The chemical problem here is how to hold an exposed β-strand and the acidic loop beside it, where backbone groups and carboxylates need new partners for any water they give up. The target is an Lsr2 family protein from Actinomycetes, and the binder is a nanobody.

Target: MAVRYETIYVDDLDGAEIEGGRAETIEFAFDGKTYTIDLDEQNAAAFREAIQPYLSAARPADNGKKRAAKTARRSSSSTTKSETGKIRAWARANGYTVSDRGRIPADIMEAYRAAN

Starting nanobody: EVQLLESGGGEVQPGGSLRLSCAASGFTFSEYWMSWYRQAPGKQREWVSTIKSDGSTYYAESVKGRFTISRDNAKNTLYLQMSSLRAEDTAVYYCARLPSGKHRGRGGIVLVVWGQGTLVTVKP

Structure prediction before any mutation:
């Protein structure tokens, strides 16, 4: 039986499809690590409500202005183009996070093949 | 080759029960989130339930307390136990494979794989 492939927008918490397209992206930090989560309107509101008591009790963190900038690690790509390089470029253009080297995750390969 | 094969649909009376199955192959089943969606004639597709790779479950409000999603990773099979069925549950039910968290795109964009669906009819 053939399956059907489709690119849609879903809520990161429950996997429900989001009508009208792109989710609301919330960025937060916890225990020194930064996260993003893409939520529909209802789940975004619920997240904000759930965290509100802690925000009200917390004090702002000291965040001096510009610190030593993050170390930007970029490798120059060669002029040699490969299918893998094309797939990575496509993935980044479509919002996926991929490394500059190594194996491309199977999910991303499937997405590329479905779209191309 | 990825395959998702739904079964278990049929006709039931209001208040009845059905168990849907989705046999999966062609991928590492335990690493993916699995969902059920449904579509009634003339309506937009509706999310029903998700079970994540860690086993946590989520339900649409319209089915909470009546439907139970589960998975058997040894058999590569997703299930939906439906009880207290109502006329508004009549739809084609689709098995869906979703990427796990960190492989999803920005803004919630994902590649979903859909099965062909199984029809559930709750007689008036």
């Amino acid at each position: 039986m053939a399956v059907r492939y489709e690119t849609i927008y879903v809520d990161d918490l429950d996997g429900a499809e989001i009508e009208g397209g792109r989710a609301e992206t919330i960025e937060f930090a916890f225990d020194g690590k930064t996260y993003t989560i893409d939520l529909d309107e209802q789940n975004a509101a619920a997240f904000r409500e759930a965290i509100q008591p802690y925000l009200s009790a917390a004090r702002p963190a000291d965040n001096g202005k510009k610190r030593a900038a993050k170390t930007a690690r970029r490798s120059s790509s060669s002029t040699t183009k490969s299918e893998t390089g094309k797939i990575r470029a496509w993935a980044r253009a479509n919002g996926y996070t991929v490394s500059d080297r190594g194996r491309i995750p199977a999910d991303i390969m499937e997405a590329y093949r479905a779209a191309n | 080759e990825v395959q998702l094969l739904e079964s278990g649909g049929g006709e039931v009376q209001p208040g009845g029960s059905l168990r849907l199955s989705c046999a999966a192959s062609g991928f590492t089943f335990s690493e993916y989130w699995m969902s059920w969606y449904r579509q009634a004639p003339g309506k937009q597709r509706e999310w029903v339930s998700t079970i994540k790779s860690d086993g946590s479950t989520y339900y649409a409000e319209s089915v909470k307390g009546r439907f139970t999603i589960s998975r058997d990773n040894a058999k590569n099979t997703l299930y939906l136990q439906m009880s207290s069925l109502r006329a508004e549950d009549t739809a084609v039910y689709y098995c869906a494979r979703l990427p796990s968290g960190k492989h999803r795109g920005r803004g919630g964009i994902v590649l979903v794989v859909w099965g062909q669906g199984t029809l559930v009819t709750v007689k008036p």

Nothing here is measured in a lab: the structures and the effect of every substitution are computed predictions. Numbering runs sequentially along each chain, without an antibody scheme.

At the start, binder G108, V110 and V112 in CDR3, along with framework W114, pair backbone to backbone with target V10, I8, E6 and R4. CDR2 and nearby framework residues meet the target's D12–E17 loop. Each trial modifies the incumbent, the best design so far, and only improvements carry forward.

Trial 1 is V110→A, and this form is predicted to grip the target just as tightly. Alanine keeps the backbone hydrogen bond to target I8 and still touches V10, so valine's extra bulk seems dispensable.

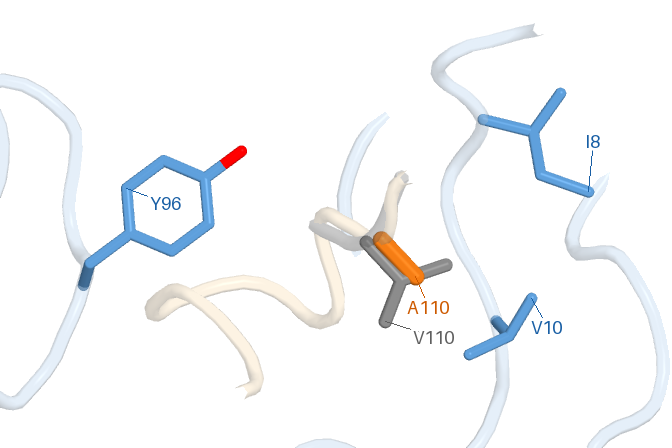
V110→A beside target I8 and V10, with the old side chain gray, the new one orange and target residues blue. Throughout, dashed lines are the polar contacts of just the one model drawn; the text goes by what most predictions agree on, which may be fewer bonds.

In trial 2, introducing V112→R is expected to lower binding sharply. Arginine keeps the strand pairing and adds salt bridges to target E6 and E17, but framework Y37 loses its hydrogen bonds to the target's G15 and E17 backbone. Accommodating the long side chain probably unseats the loop.

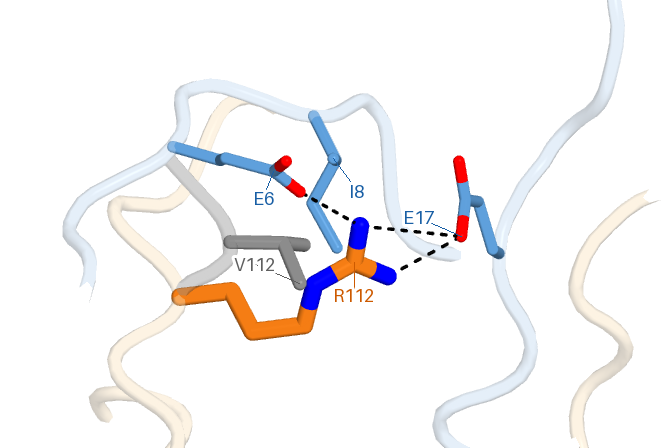
V112→R with target E6, I8 and E17.

Trial 3 combines K52→L and G108→Y, and the modelled variant binds far less strongly than the incumbent. In CDR2, leucine cannot replace lysine's hydrogen bond to the target L13 backbone. Tyrosine lies against target Y9, A23 and D38, while binder R106 and G107 lose backbone bonds. Either substitution could be responsible.

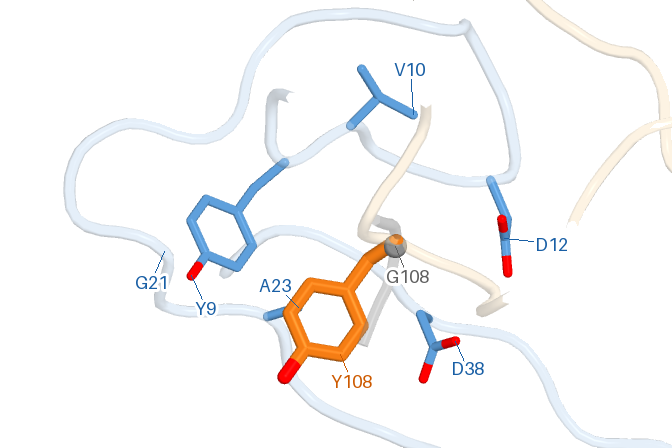
G108→Y with target Y9, V10, A23 and D38.

Trial 4's H103→W form has a predicted grip equal to the incumbent's. This CDR3 position gives up target P105 and D107 and only grazes Y96, suggesting that those contacts contribute little.

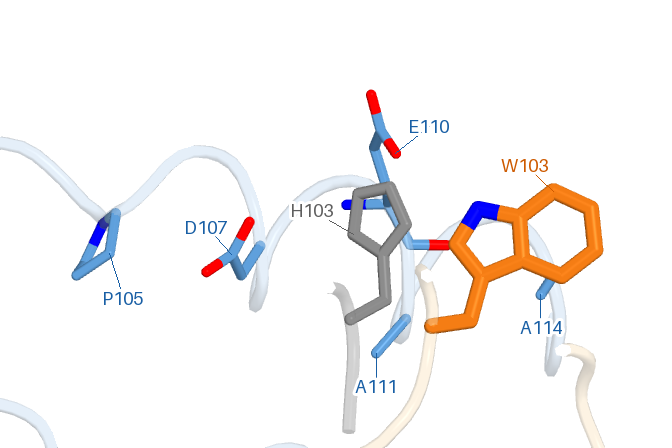
H103→W near target P105 and D107.

Introducing Y58→K and V113→I in trial 5 greatly lowers computed binding. The CDR2 lysine trades contact with target L13 for a salt bridge to D14, and isoleucine keeps valine's partners, target V3 and Y5. Binder Y37 again loses its bonds to the loop, which may matter, though neither substitution is tested alone.

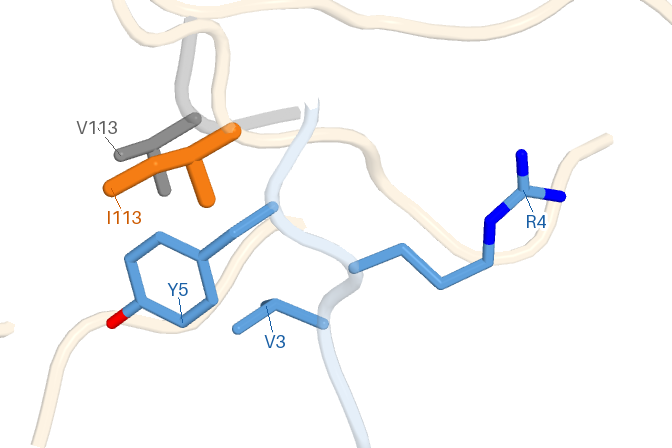
V113→I with target V3, R4 and Y5.

Trial 6 pairs G108→R with I109→R, and this variant is predicted to bind more strongly than the incumbent. The pose shifts: R108 exchanges glycine's backbone bonds for hydrogen bonds to target T25 and the A23 backbone, and rests against Y9 and D38. Binder R109 adds target I8 to its T7 and Y9 contacts, and binder R104 gains a salt bridge to target D38. Long, cationic hydrogen-bond donors plausibly suit this acidic neighborhood. Both substitutions carry forward.

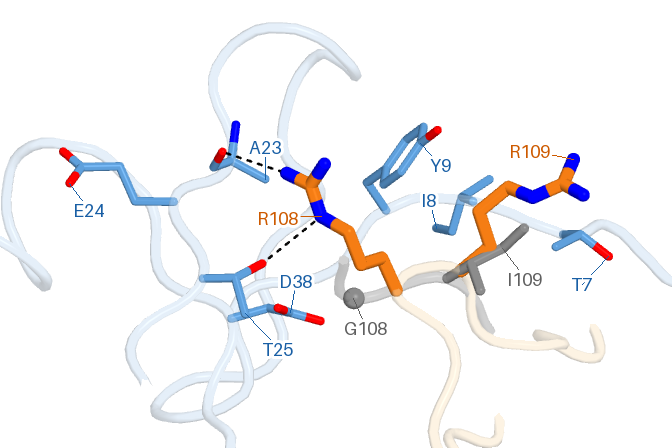
G108→R and I109→R with target T7, I8, Y9, A23, T25 and D38.

In trial 7, the form with R104→K and R108→F grips less tightly in the prediction. Lysine keeps the salt bridge to target D12 but not D38. Phenylalanine restores the original backbone bonds but loses those to target A23 and T25. Either arginine's branched polar tip may be missed.

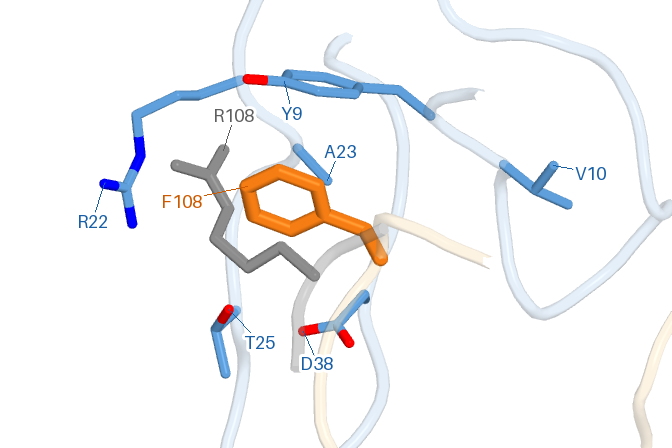
R108→F with target Y9, A23, T25 and D38.

Trial 8 introduces R108→Y and R109→E, which lower predicted binding steeply. The hydrogen bonds to target A23 and T25 disappear, as do position 109's contact with target I8 and binder R104's bridge to target D38. Replacing two positive charges with a ring and an acid likely suits this surface poorly.

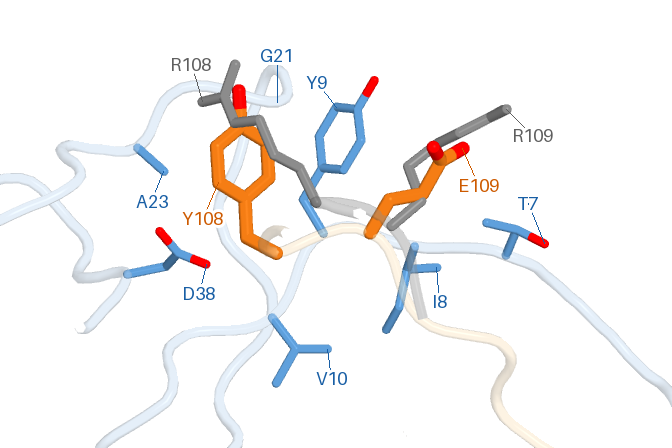
R108→Y and R109→E with target T7, Y9 and D38.

Trial 9's Y58→H variant seems, as modelled, to bind about as strongly as the incumbent. Histidine still sits against target L13 and D14, and its added hydrogen bond to the L13 backbone brings no evident benefit.

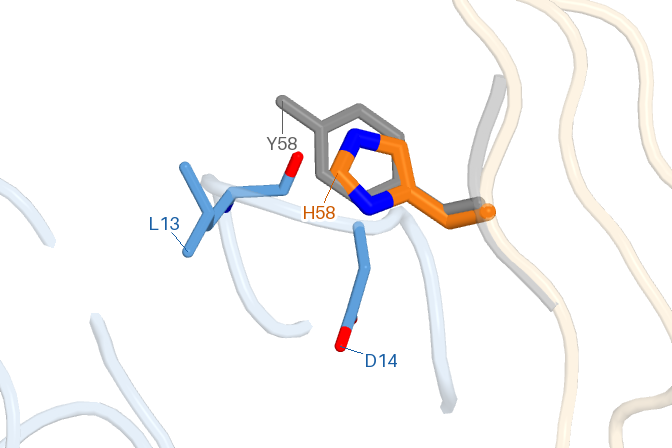
Y58→H with target L13 and D14.

The Y58→A form in trial 10 is also expected to hold on just as tightly. Alanine loses target L13 but still touches D14, so the ring appears optional.

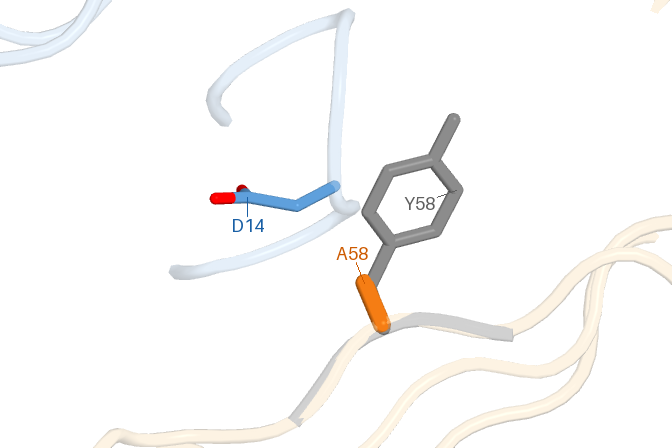
Y58→A beside target D14.

In trial 11, introducing V113→Q lowers predicted binding. Glutamine retains target V3 and Y5 and reaches Y96, but neighboring binder W114 loses its hydrogen bond to target E6. A flexible amide may fit this hydrophobic stretch less well than compact, strand-favoring valine.

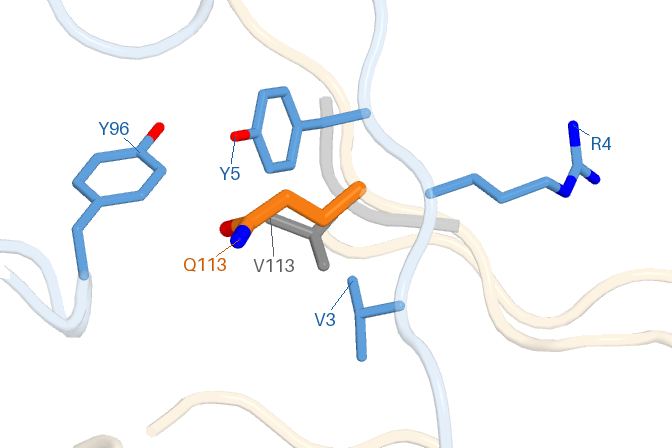
V113→Q with target V3, Y5 and Y96.

Trial 12 tests R108→Y alone, and the variant is computed to bind less strongly than the incumbent. Tyrosine touches target Y9, T25 and D38 without arginine's hydrogen bonds, so packing apparently cannot compensate. The loss is smaller than in trial 8, implying that R109→E does additional harm there.

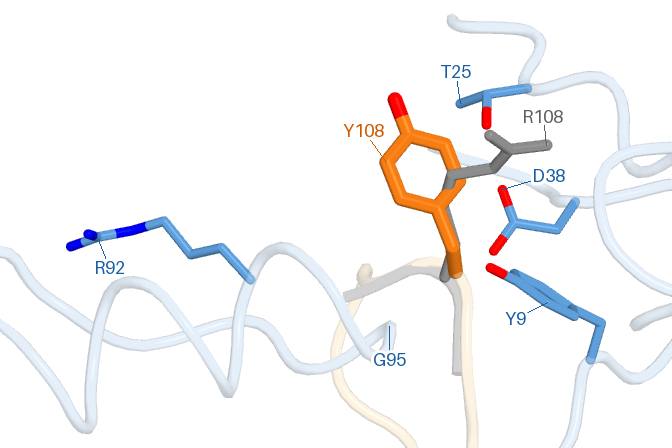
R108→Y with target Y9, T25 and D38.

Trial 13's T50→S form grips just as tightly in the model. This CDR2 position loses its packing against target D14 but keeps the hydrogen bond to that residue's backbone, so the hydroxyl seems to be enough.

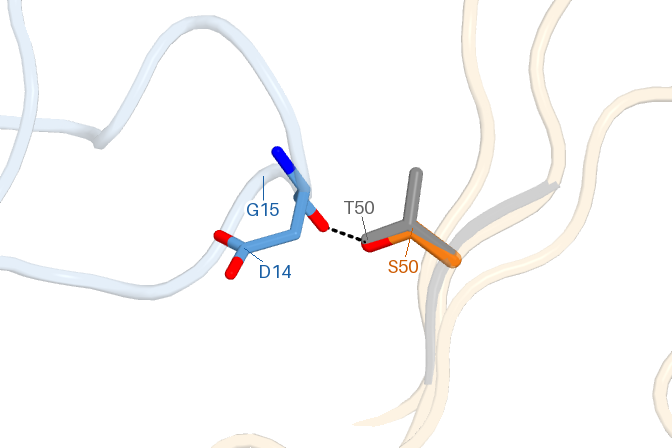
T50→S with target D14 and G15.

Introducing L111→H in trial 14 is predicted to leave binding intact. A contact with target Y5 gives way to a hydrogen bond with T7, apparently an even trade along the strand.

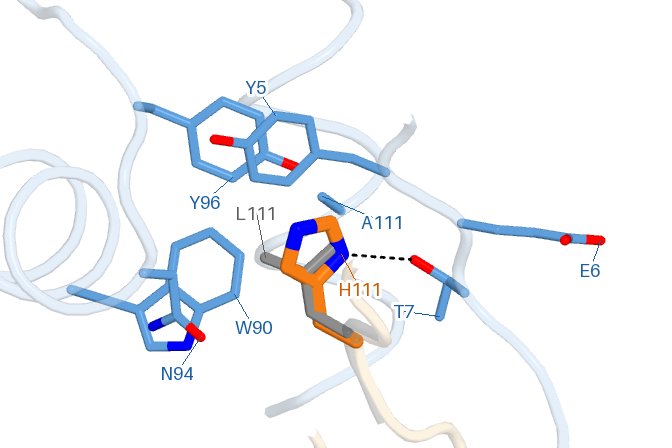
L111→H with target Y5, E6 and T7.

Trial 15 combines R104→Y and R109→G, giving weaker expected binding than the incumbent's. Tyrosine forfeits the salt bridges to target D12 and D38 and finds no stable partner, while glycine hardly reaches T7, I8 and Y9. The pose shifts and binder R108 loses its hydrogen bonds, so either replaced arginine may help position CDR3.

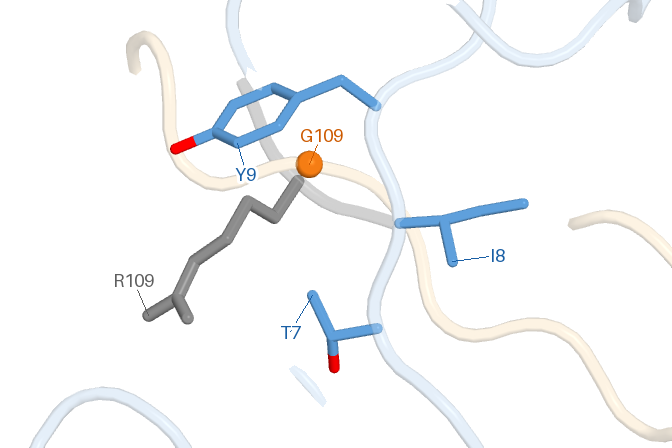
R109→G with target T7, I8 and Y9.

In trial 16, the Y58→F form keeps the same predicted grip. Phenylalanine covers target L13 and D14 as tyrosine does, suggesting that the hydroxyl adds little.

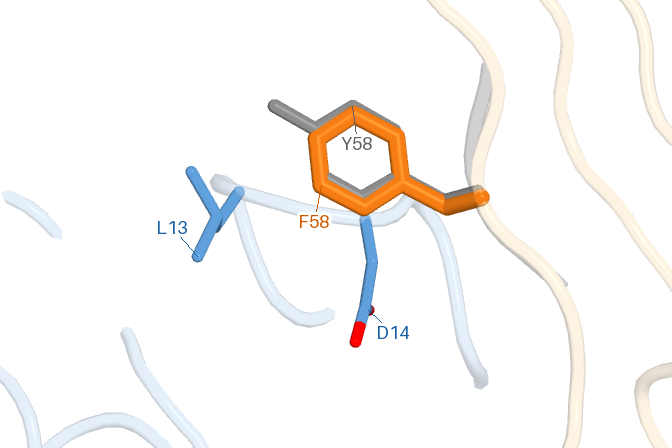
Y58→F with target L13 and D14.

Trial 17 introduces T50→K, and computed binding falls sharply. Lysine bonds to the target backbone at D12 and L13 instead of D14, while binder Y37 loses its hold on target E17. Since serine is tolerated, lysine is probably too long to sit here without disturbing the loop.

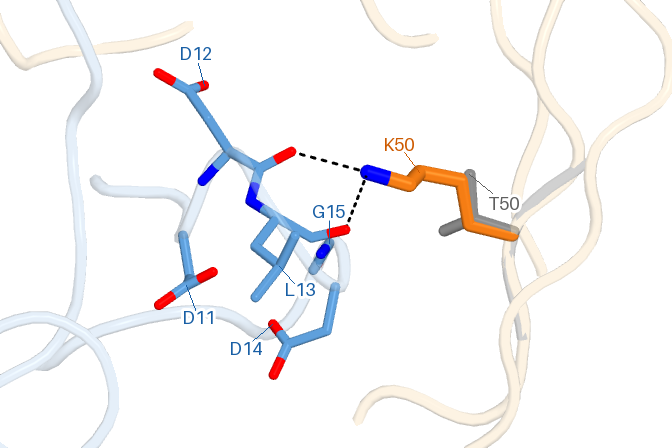
T50→K with target D12, L13, D14 and G15.

Trial 18's W33→N variant is predicted to bind more strongly than the incumbent. The CDR1 tryptophan lies against target D12, whereas asparagine makes no lasting contact, and binder K52 gains a hydrogen bond to the D12 backbone. Removing the bulky ring may let the loop settle against CDR2, though the contacts offer only this indirect explanation. The substitution is kept.

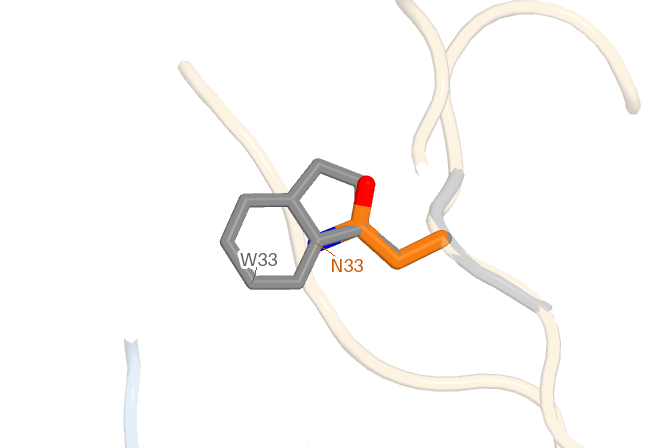
W33→N, with no target residue close enough to be drawn.

In trial 19, the L98→D form is modelled to grip less tightly. Leucine in CDR3 rests on target G15, which aspartate only brushes, and binder W114 loses its hydrogen bond to target E6. A carboxylate is probably unwelcome beside the acidic loop.

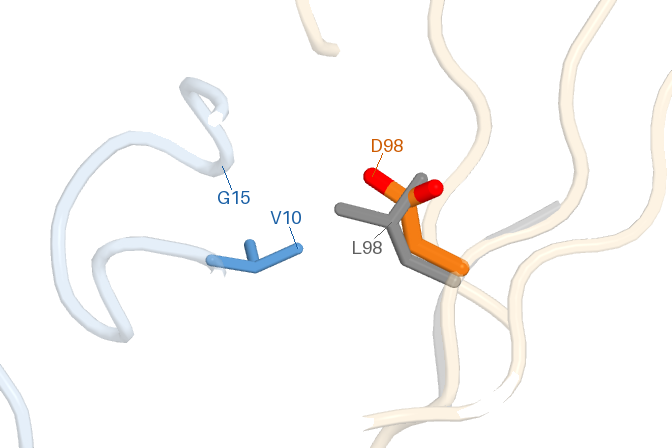
L98→D with target V10 and G15.

The best design overall comes from trial 18 and carries W33→N, G108→R and I109→R: EVQLLESGGGEVQPGGSLRLSCAASGFTFSEYNMSWYRQAPGKQREWVSTIKSDGSTYYAESVKGRFTISRDNAKNTLYLQMSSLRAEDTAVYYCARLPSGKHRGRGRRVLVVWGQGTLVTVKP

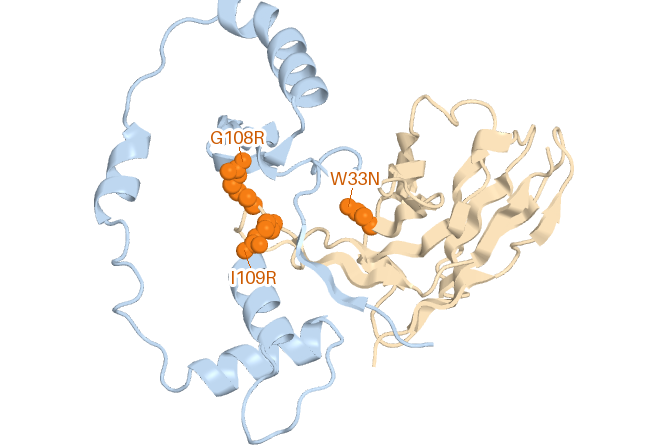
The final complex, with the target pale blue, the binder pale orange and side chains that differ from the start as orange spheres.

For this target, the predictions favor a binder that pairs with the exposed strand through positions 110, 112 and 114, with compact valines at 112 and 113. They favor arginines at 104, 108 and 109 for salt bridges, hydrogen bonds and packing, though only 108 is tested alone. Against the acidic loop, they favor keeping binder Y37 and K52 bonded to the target backbone, with a small hydroxyl side chain at 50, leucine at 98, and asparagine over tryptophan at 33. Binder positions 58, 103, 110 and 111 tolerate the single substitutions tried.

The predictions disfavor acids at binder 98 and 109, aromatics at 108, glutamine at 113 and long cationic side chains at 50 and 112. Even on this acidic site, added positive charge appears useful only where it fits without displacing the hydrogen bonds that hold the target's loop.